# Designing a minibinder around a phenylalanine of toxin RelG

A phenylalanine sits on a helix of toxin RelG from Bacillota, flanked by lysines and close to a patch of leucines. A 93-residue helical minibinder is modelled against this surface. All structures and effects on binding here are computed, not measured, and may be mistaken.

Target sequence: MYYKVIYSKEAFKQLKKMDNHNKLYILSWIDKNLEDCNDPYERGKSLKEQFEGSIRYRVGDYRIITDIQVDKSLILVVNIEHRSKVYR

Starting binder: MSEEEKKRKLIEALGEVNPEYRKEFEEVAKAVPPEVDADQLLYLFQIKLLKEPGASSKEAIERRIEKLEEVADLFDEEDVEIVRRALEEAKNQ

Predicted complex (target, then binder):
Amino acid sequence: MYYKVIYSKEAFKQLKKMDNHNKLYILSWIDKNLEDCNDPYERGKSLKEQFEGSIRYRVGDYRIITDIQVDKSLILVVNIEHRSKVYR
Amino acid sequence: MSEEEKKRKLIEALGEVNPEYRKEFEEVAKAVPPEVDADQLLYLFQIKLLKEPGASSKEAIERRIEKLEEVADLFDEEDVEIVRRALEEAKNQ
């Protein structure tokens, strides 16, 4: 069973506001690590605890927040957020 | 109008610029579960276009705006506006 990636409208807006370098870096990471993966929970363990179907991935200075829909074999990219300097 | 018909019209509109786009979008629509609706495919296809060579030319963007407007009334007005604004901003780069 392989997962397919889809994007929310908020994730689309966030990607469109990024400079090309970061945008393509993030999209490449998603293609390599999430698109057609067997187990999205395995790939997320290194960065963050799982929350009831939500997984957060750390990619450079960004966090990719996803909703894993196991029954549909879908990964919904909900948000792509830049890390805050305030978070320590 | 059915979700399948909306998806078909979306693929036709976005794929008219060249056969490579149409083929790509048809394959993606087959690969995702049927629960993925046409509005979600609108965002997905726009994101896939960001990675294609030549997709950033003013001519290609102008045609995408034109084709978006041909199907705009089939989709949620908010979703269309989000995509429209993104294309207009890219065109003015």
């Amino acid at each position: 069973m392989y997962y397919k990636v889809i994007y929310s409208k908020e994730a689309f807006k966030q990607l469109k506001k990024m400079d090309n370098h970061n945008k393509l870096y993030i999209l490449s990471w998603i293609d390599k690590n999430l698109e057609d993966c067997n187990d999205p929970y395995e790939r997320g363990k290194s960065l963050k605890e799982q929350f009831e179907g939500s997984i957060r991935y750390r990619v450079g200075d960004y966090r990719i927040i996803t909703d894993i829909q196991v029954d549909k074999s879908l990964i919904l990219v909900v948000n792509i957020e830049h890390r805050s300097k305030v978070y320590r | 109008m059915s979700e399948e018909e909306k998806k078909r019209k979306l693929i036709e509109a976005l794929g008219e610029v060249n056969p490579e786009y149409r083929k790509e979008f048809e394959e993606v629509a087959k690969a995702v579960p049927p629960e993925v609706d046409a509005d979600q495919l609108l965002y997905l296809f726009q994101i896939k276009l960001l990675k294609e060579p030549g997709a950033s030319s003013k001519e290609a963007i102008e045609r995408r705006i034109e084709k978006l407007e041909e199907v705009a009334d089939l989709f949620d007005e908010e979703d269309v506006e989000i995509v429209r604004r993104a294309l207009e901003e890219a065109k003015n780069q």

The phenylalanine is the target's Phe12. Each round makes substitutions in the parent, meaning the best binder so far, and is compared with it.

## Round 1: E35I, E78R, A86P

The binder's Glu35 grazes target Lys72, Glu78 forms a salt bridge with Lys9, and Ala86 rests against Phe12 and Lys16. Together the substitutions are predicted to impair binding severely, and no reliable complex emerges. Arginine beside a lysine and proline within a helix are both plausible causes.

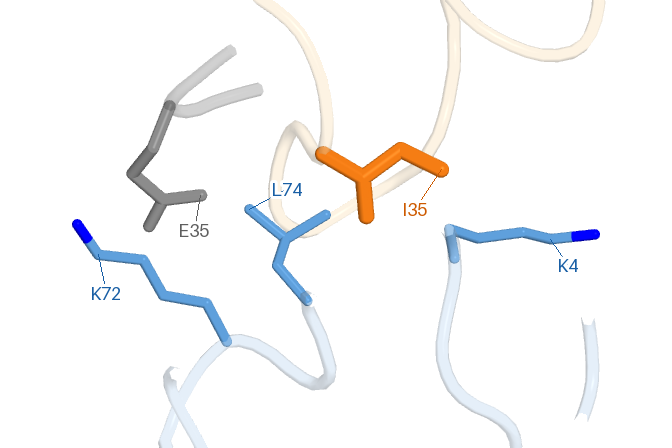
E35I on the parent's pose near target Lys4, Lys72 and Leu74, with the old side chain gray, the new one orange and target residues blue. These views use one predicted model apiece and draw its polar contacts as dashes; a bond that most other predictions lack is treated as absent in the text.

## Round 2: Q40S, I47F, L50V

All three positions lie on binder helix 3: Gln40 brushes target Ile6, Ile47 nestles among Tyr7, Phe12, Leu15 and Leu27, and Leu50 meets Lys16. The variant comes out far behind in the prediction, with its placement uncertain. Phenylalanine may overfill the space at 47, though it is not tested alone.

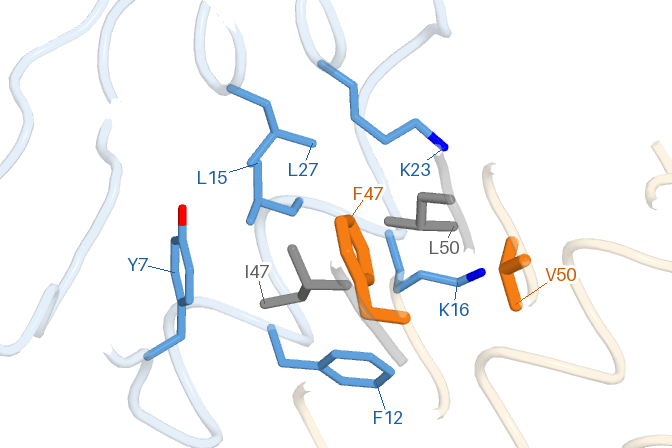
I47F and L50V on the parent's pose, with target Tyr7, Phe12, Leu15, Lys16 and Leu27.

## Round 3: I47L

Binder Ile47, in its hollow of target Tyr7, Phe12, Leu15 and Leu27, becomes its isomer. This alone is predicted to impair binding greatly, leaving no dependable pose. Since size and hydrophobicity hardly change, shape probably matters: leucine branches one carbon farther from the backbone.

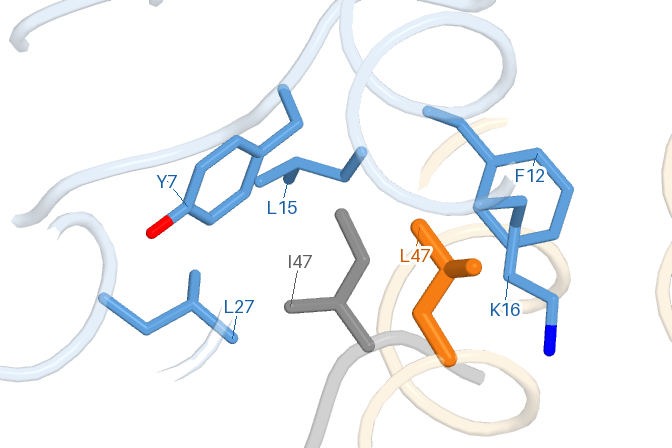
I47L on the parent's pose among target Tyr7, Phe12, Leu15 and Leu27.

## Round 4: P33E, L44I, I82T

Binder Pro33, in a loop, touches target Lys72 and Leu74. Leu44 leans on Tyr7, and Ile82 covers Lys9, Phe12 and Lys13. The prediction puts this set far behind and cannot place it with confidence. Polar side chains at 33 and 82 may give up useful nonpolar contact.

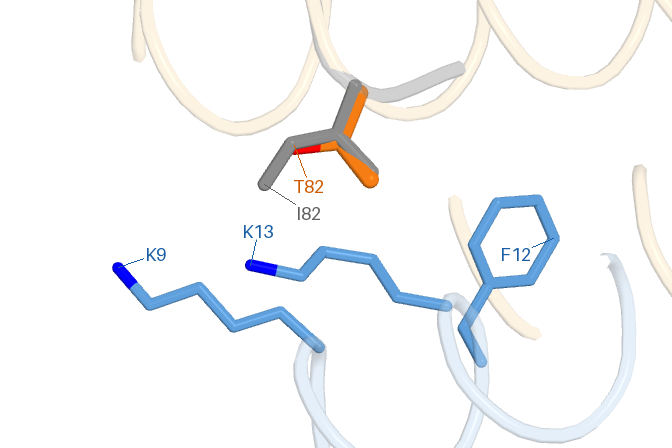
I82T on the parent's pose beside target Lys9, Phe12 and Lys13.

## Round 5: P33V, E78I, D79Y

Besides Pro33, which lies against target Lys72 and Leu74, two binder acids change: Glu78, paired with Lys9, and Asp79, just within reach of it. A large impairment of binding is predicted, without a settled pose. Losing both acids may leave Lys9 with no charged partner.

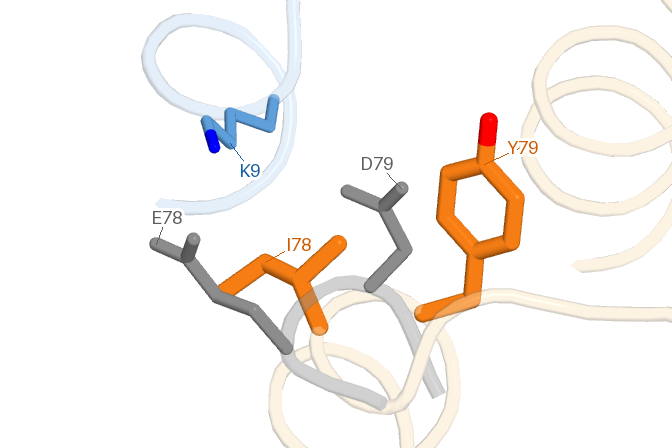
E78I and D79Y on the parent's pose near target Lys9.

## Round 6: V36A, L44I, E78Q

Binder Val36 contacts target Ile6 and Leu74, Leu44 contacts Tyr7, and Glu78 pairs with Lys9. Mild as the substitutions look, they come out far behind in the prediction, and the complex is poorly defined. Lost bulk, altered branching or lost charge could each be responsible.

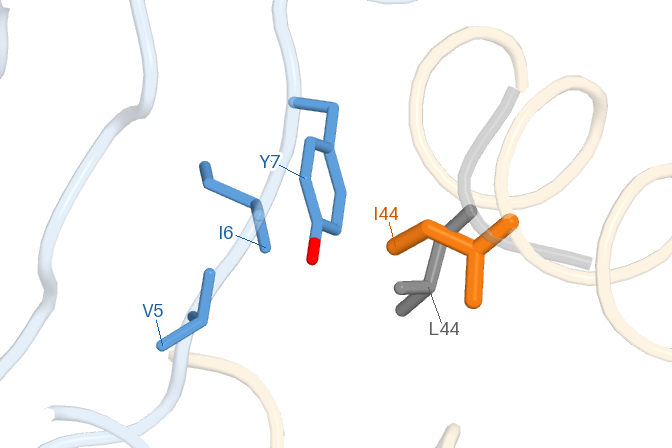
L44I on the parent's pose beside target Val5, Ile6 and Tyr7.

## Round 7: Q40Y, Y43P, L44F

On binder helix 3, Gln40 skims target Ile6, Tyr43 lies against Lys9 and Phe12, and Leu44 meets Tyr7. The trio is predicted to impair binding heavily, and yields no trustworthy placement. Proline is a likely contributor, since it removes an aromatic ring and can disrupt the helix.

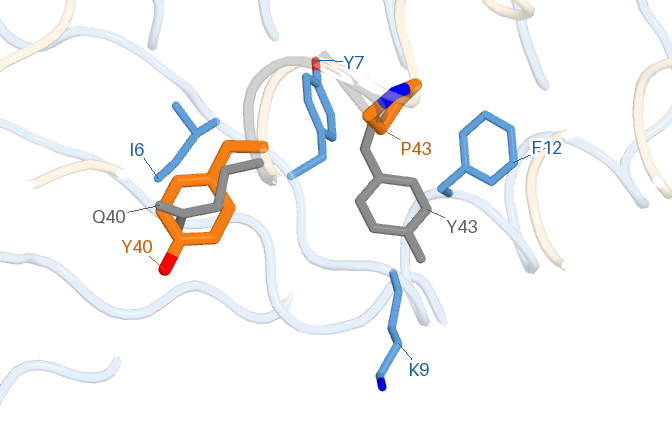
Q40Y and Y43P on the parent's pose, with target Ile6, Tyr7, Lys9 and Phe12.

## Round 8: A31E, Y43W, I47V

Binder Ala31 touches target Lys4, Tyr43 touches Lys9 and Phe12, and Ile47 fills the hollow between Tyr7, Phe12, Leu15 and Leu27. This variant comes out far ahead in the prediction and becomes the parent, carrying all three substitutions forward.

Glu31 forms a salt bridge with Lys4, Trp43 keeps the tyrosine's partners and adds Ser8, and Val47 retains all of the isoleucine's. Elsewhere, binder Leu50 trades Lys16 for Phe12 and Lys23, Val83 leaves Phe12, and the bridge from Glu78 to Lys9 disappears. The new charge pair and broader ring may both help, while valine preserves the branching close to the backbone that leucine lacks. No substitution can be credited separately.

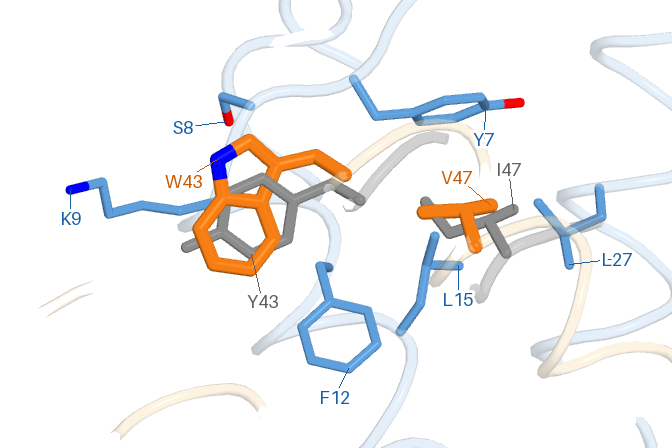
I47V and Y43W with target Tyr7, Ser8, Lys9, Phe12, Leu15 and Leu27.

## Round 9: L50F

Binder Leu50 now touches target Phe12, Leu15 and Lys23. Phenylalanine here is predicted to improve binding, and the variant takes over as parent. The ring keeps those neighbours and also reaches Lys16 and Leu27, while binder Glu89 gains a salt bridge with Lys16. The larger side chain probably covers more of the leucine patch and the lysines' nonpolar stems.

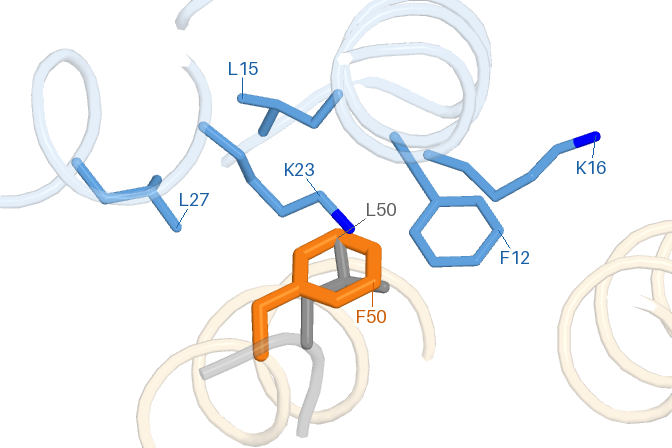
L50F with target Phe12, Leu15, Lys16, Lys23 and Leu27.

## Round 10: Q46L, D79I, E89R

In this parent, binder Gln46 rests against target Phe12, Asp79 forms a salt bridge with Lys9, and Glu89 forms one with Lys16. The changes leave the design far behind in the prediction, with no convincing pose. Removing one acid and reversing the other's charge probably suits this lysine-rich helix poorly, although Q46L may contribute.

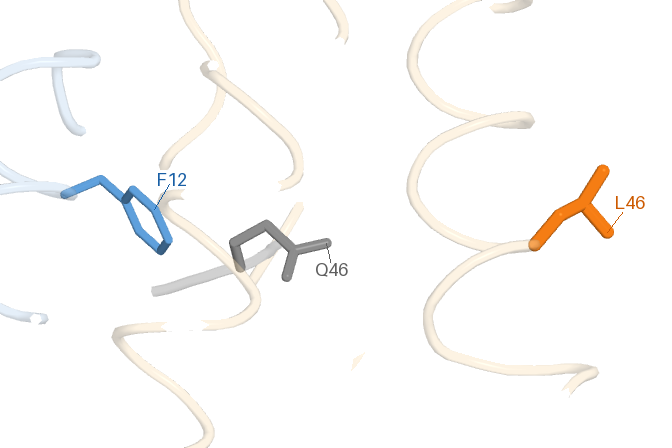
Q46L on the parent's pose beside target Phe12.

## Round 11: P33T, K51L, A86S

Binder Pro33 contacts target Leu74, Lys51 crosses Leu24 and Leu27 to pair with Asp31, and Ala86 sits against Phe12 and Lys16. Binding is predicted to be greatly impaired, and the pose shifts.

Thr33 still meets Leu74, Leu51 touches Leu27, Ser28 and Asp31 with no salt bridge, and Ser86 makes no steady contact. Binder Glu31 loses Lys4, Val36 loses Ile6 and Leu74, and Glu24 approaches the like-charged target Glu35. Binder Val32 gains Leu74 and Gln40 hydrogen-bonds to the Tyr7 backbone, but these apparently do not compensate.

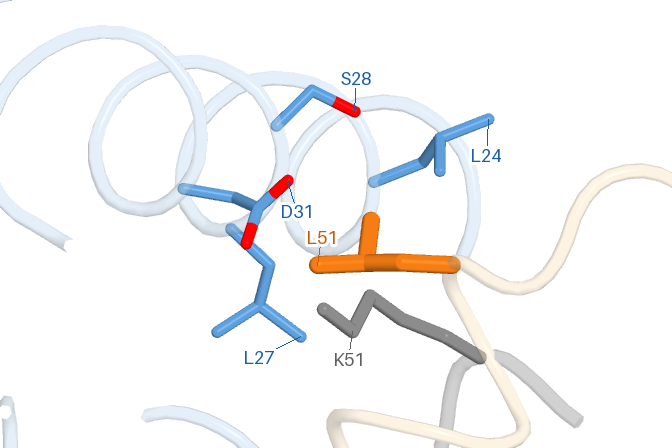
K51L with target Leu24, Leu27, Ser28 and Asp31.

## Round 12: W43L, L44F, Q46F

Binder Trp43 spans target Ser8, Lys9 and Phe12, Leu44 touches Ile6 and Tyr7, and Gln46 adjoins Phe12. The variant falls far behind in the prediction and has no well-defined placement. Moving the aromatic bulk along the helix may leave a gap at 43 and crowd its neighbours.

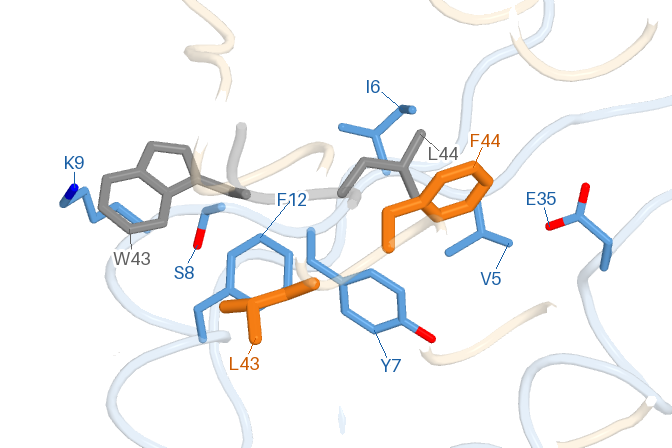
L44F and W43L with target Ile6, Tyr7, Ser8, Lys9 and Phe12.

## Round 13: L44E

Binder Leu44 lies against Ile6 and Tyr7 on a target strand. Glutamate here is predicted to impair binding sharply, and no credible complex results. Burying a charge against these side chains is probably costly. Isoleucine and phenylalanine appear here only in combinations, all unfavourable, so hydrophobicity alone may not suffice.

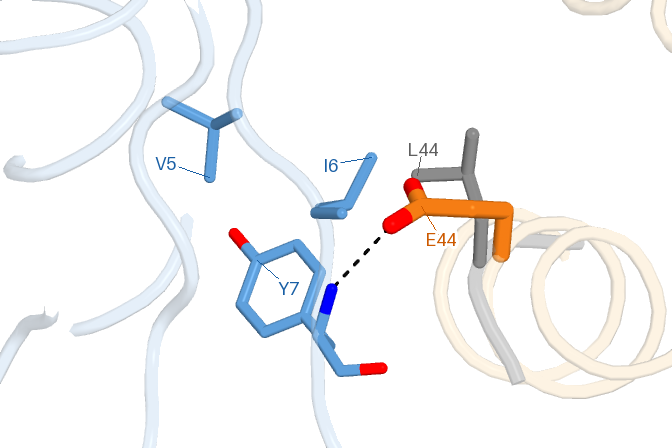
L44E beside target Val5, Ile6 and Tyr7.

## Round 14: A86V

Binder Ala86 presents a methyl group to target Phe12 and Lys16. With valine, the design comes out far behind in the prediction. Val86 touches the same residues, so the contacts do not explain the drop. Tight space or valine's weaker preference for helices might.

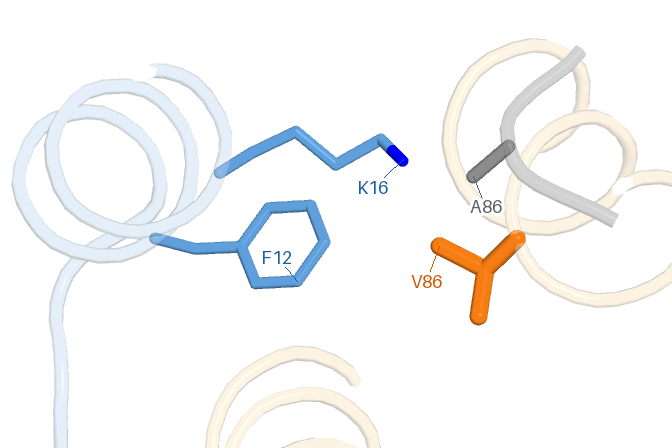
A86V beside target Phe12 and Lys16, with the parent laid onto the variant's pose.

## Round 15: Q46F

Binder Gln46, next to target Phe12, now changes alone. The substitution is predicted to impair binding severely, and the pose becomes unreliable. With Trp43 and Phe50 already around Phe12, another ring may not fit. Leucine also appears in an unfavourable set, so the polar tip may matter too.

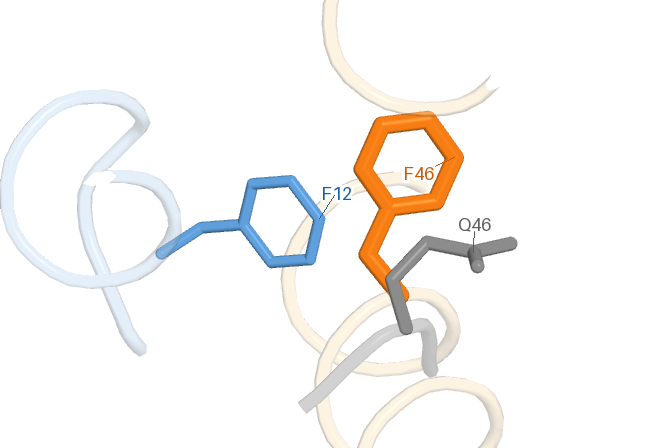
Q46F on the parent's pose beside target Phe12.

## Round 16: K51N

Binder Lys51 touches target Leu24 and Leu27 and forms a salt bridge with Asp31. Asparagine leaves predicted binding about level, and the parent is kept. Asn51 contacts only Leu24, suggesting that the bridge adds little and that its loss alone does not account for round 11.

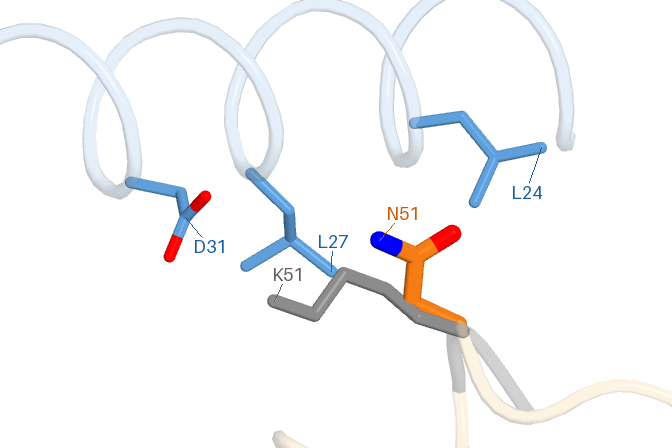
K51N with target Leu24, Leu27 and Asp31.

## What this target wants

The best design carries A31E, Y43W, I47V and L50F. It comes out far ahead of the start in the prediction, with a confidently modelled interface.

Final binder: MSEEEKKRKLIEALGEVNPEYRKEFEEVAKEVPPEVDADQLLWLFQVKLFKEPGASSKEAIERRIEKLEEVADLFDEEDVEIVRRALEEAKNQ

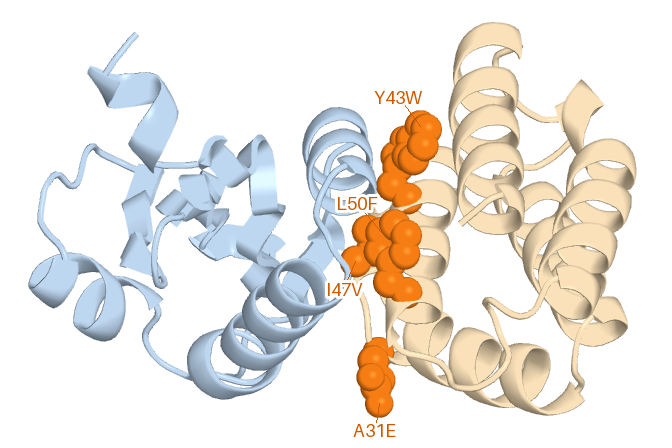
The final complex, with the target pale blue, the binder pale orange and side chains that differ from the start as orange spheres.

The predictions favor a closely fitted collar around target Phe12. Binder helix 3 supplies tryptophan at 43, glutamine at 46, a β-branched side chain at 47 and phenylalanine at 50, the last two also covering Leu15 and Leu27. Helix 5 completes it with Ile82 and a small alanine at 86. Along the target's strands, the favored design keeps nonpolar Pro33, Val36 and Leu44 against Leu74, Ile6 and Tyr7.

At the rim, acids at binder positions 31, 79 and 89 pair with target Lys4, Lys9 and Lys16, though none is tested alone. Position 51 tolerates asparagine in place of lysine.

The clearest things to avoid, each predicted to be costly by itself, are leucine at 47, glutamate at 44, phenylalanine at 46 and valine at 86. Prolines in the contacting helices and removal of the rim acids also look unfavourable, on the weaker evidence of combined substitutions.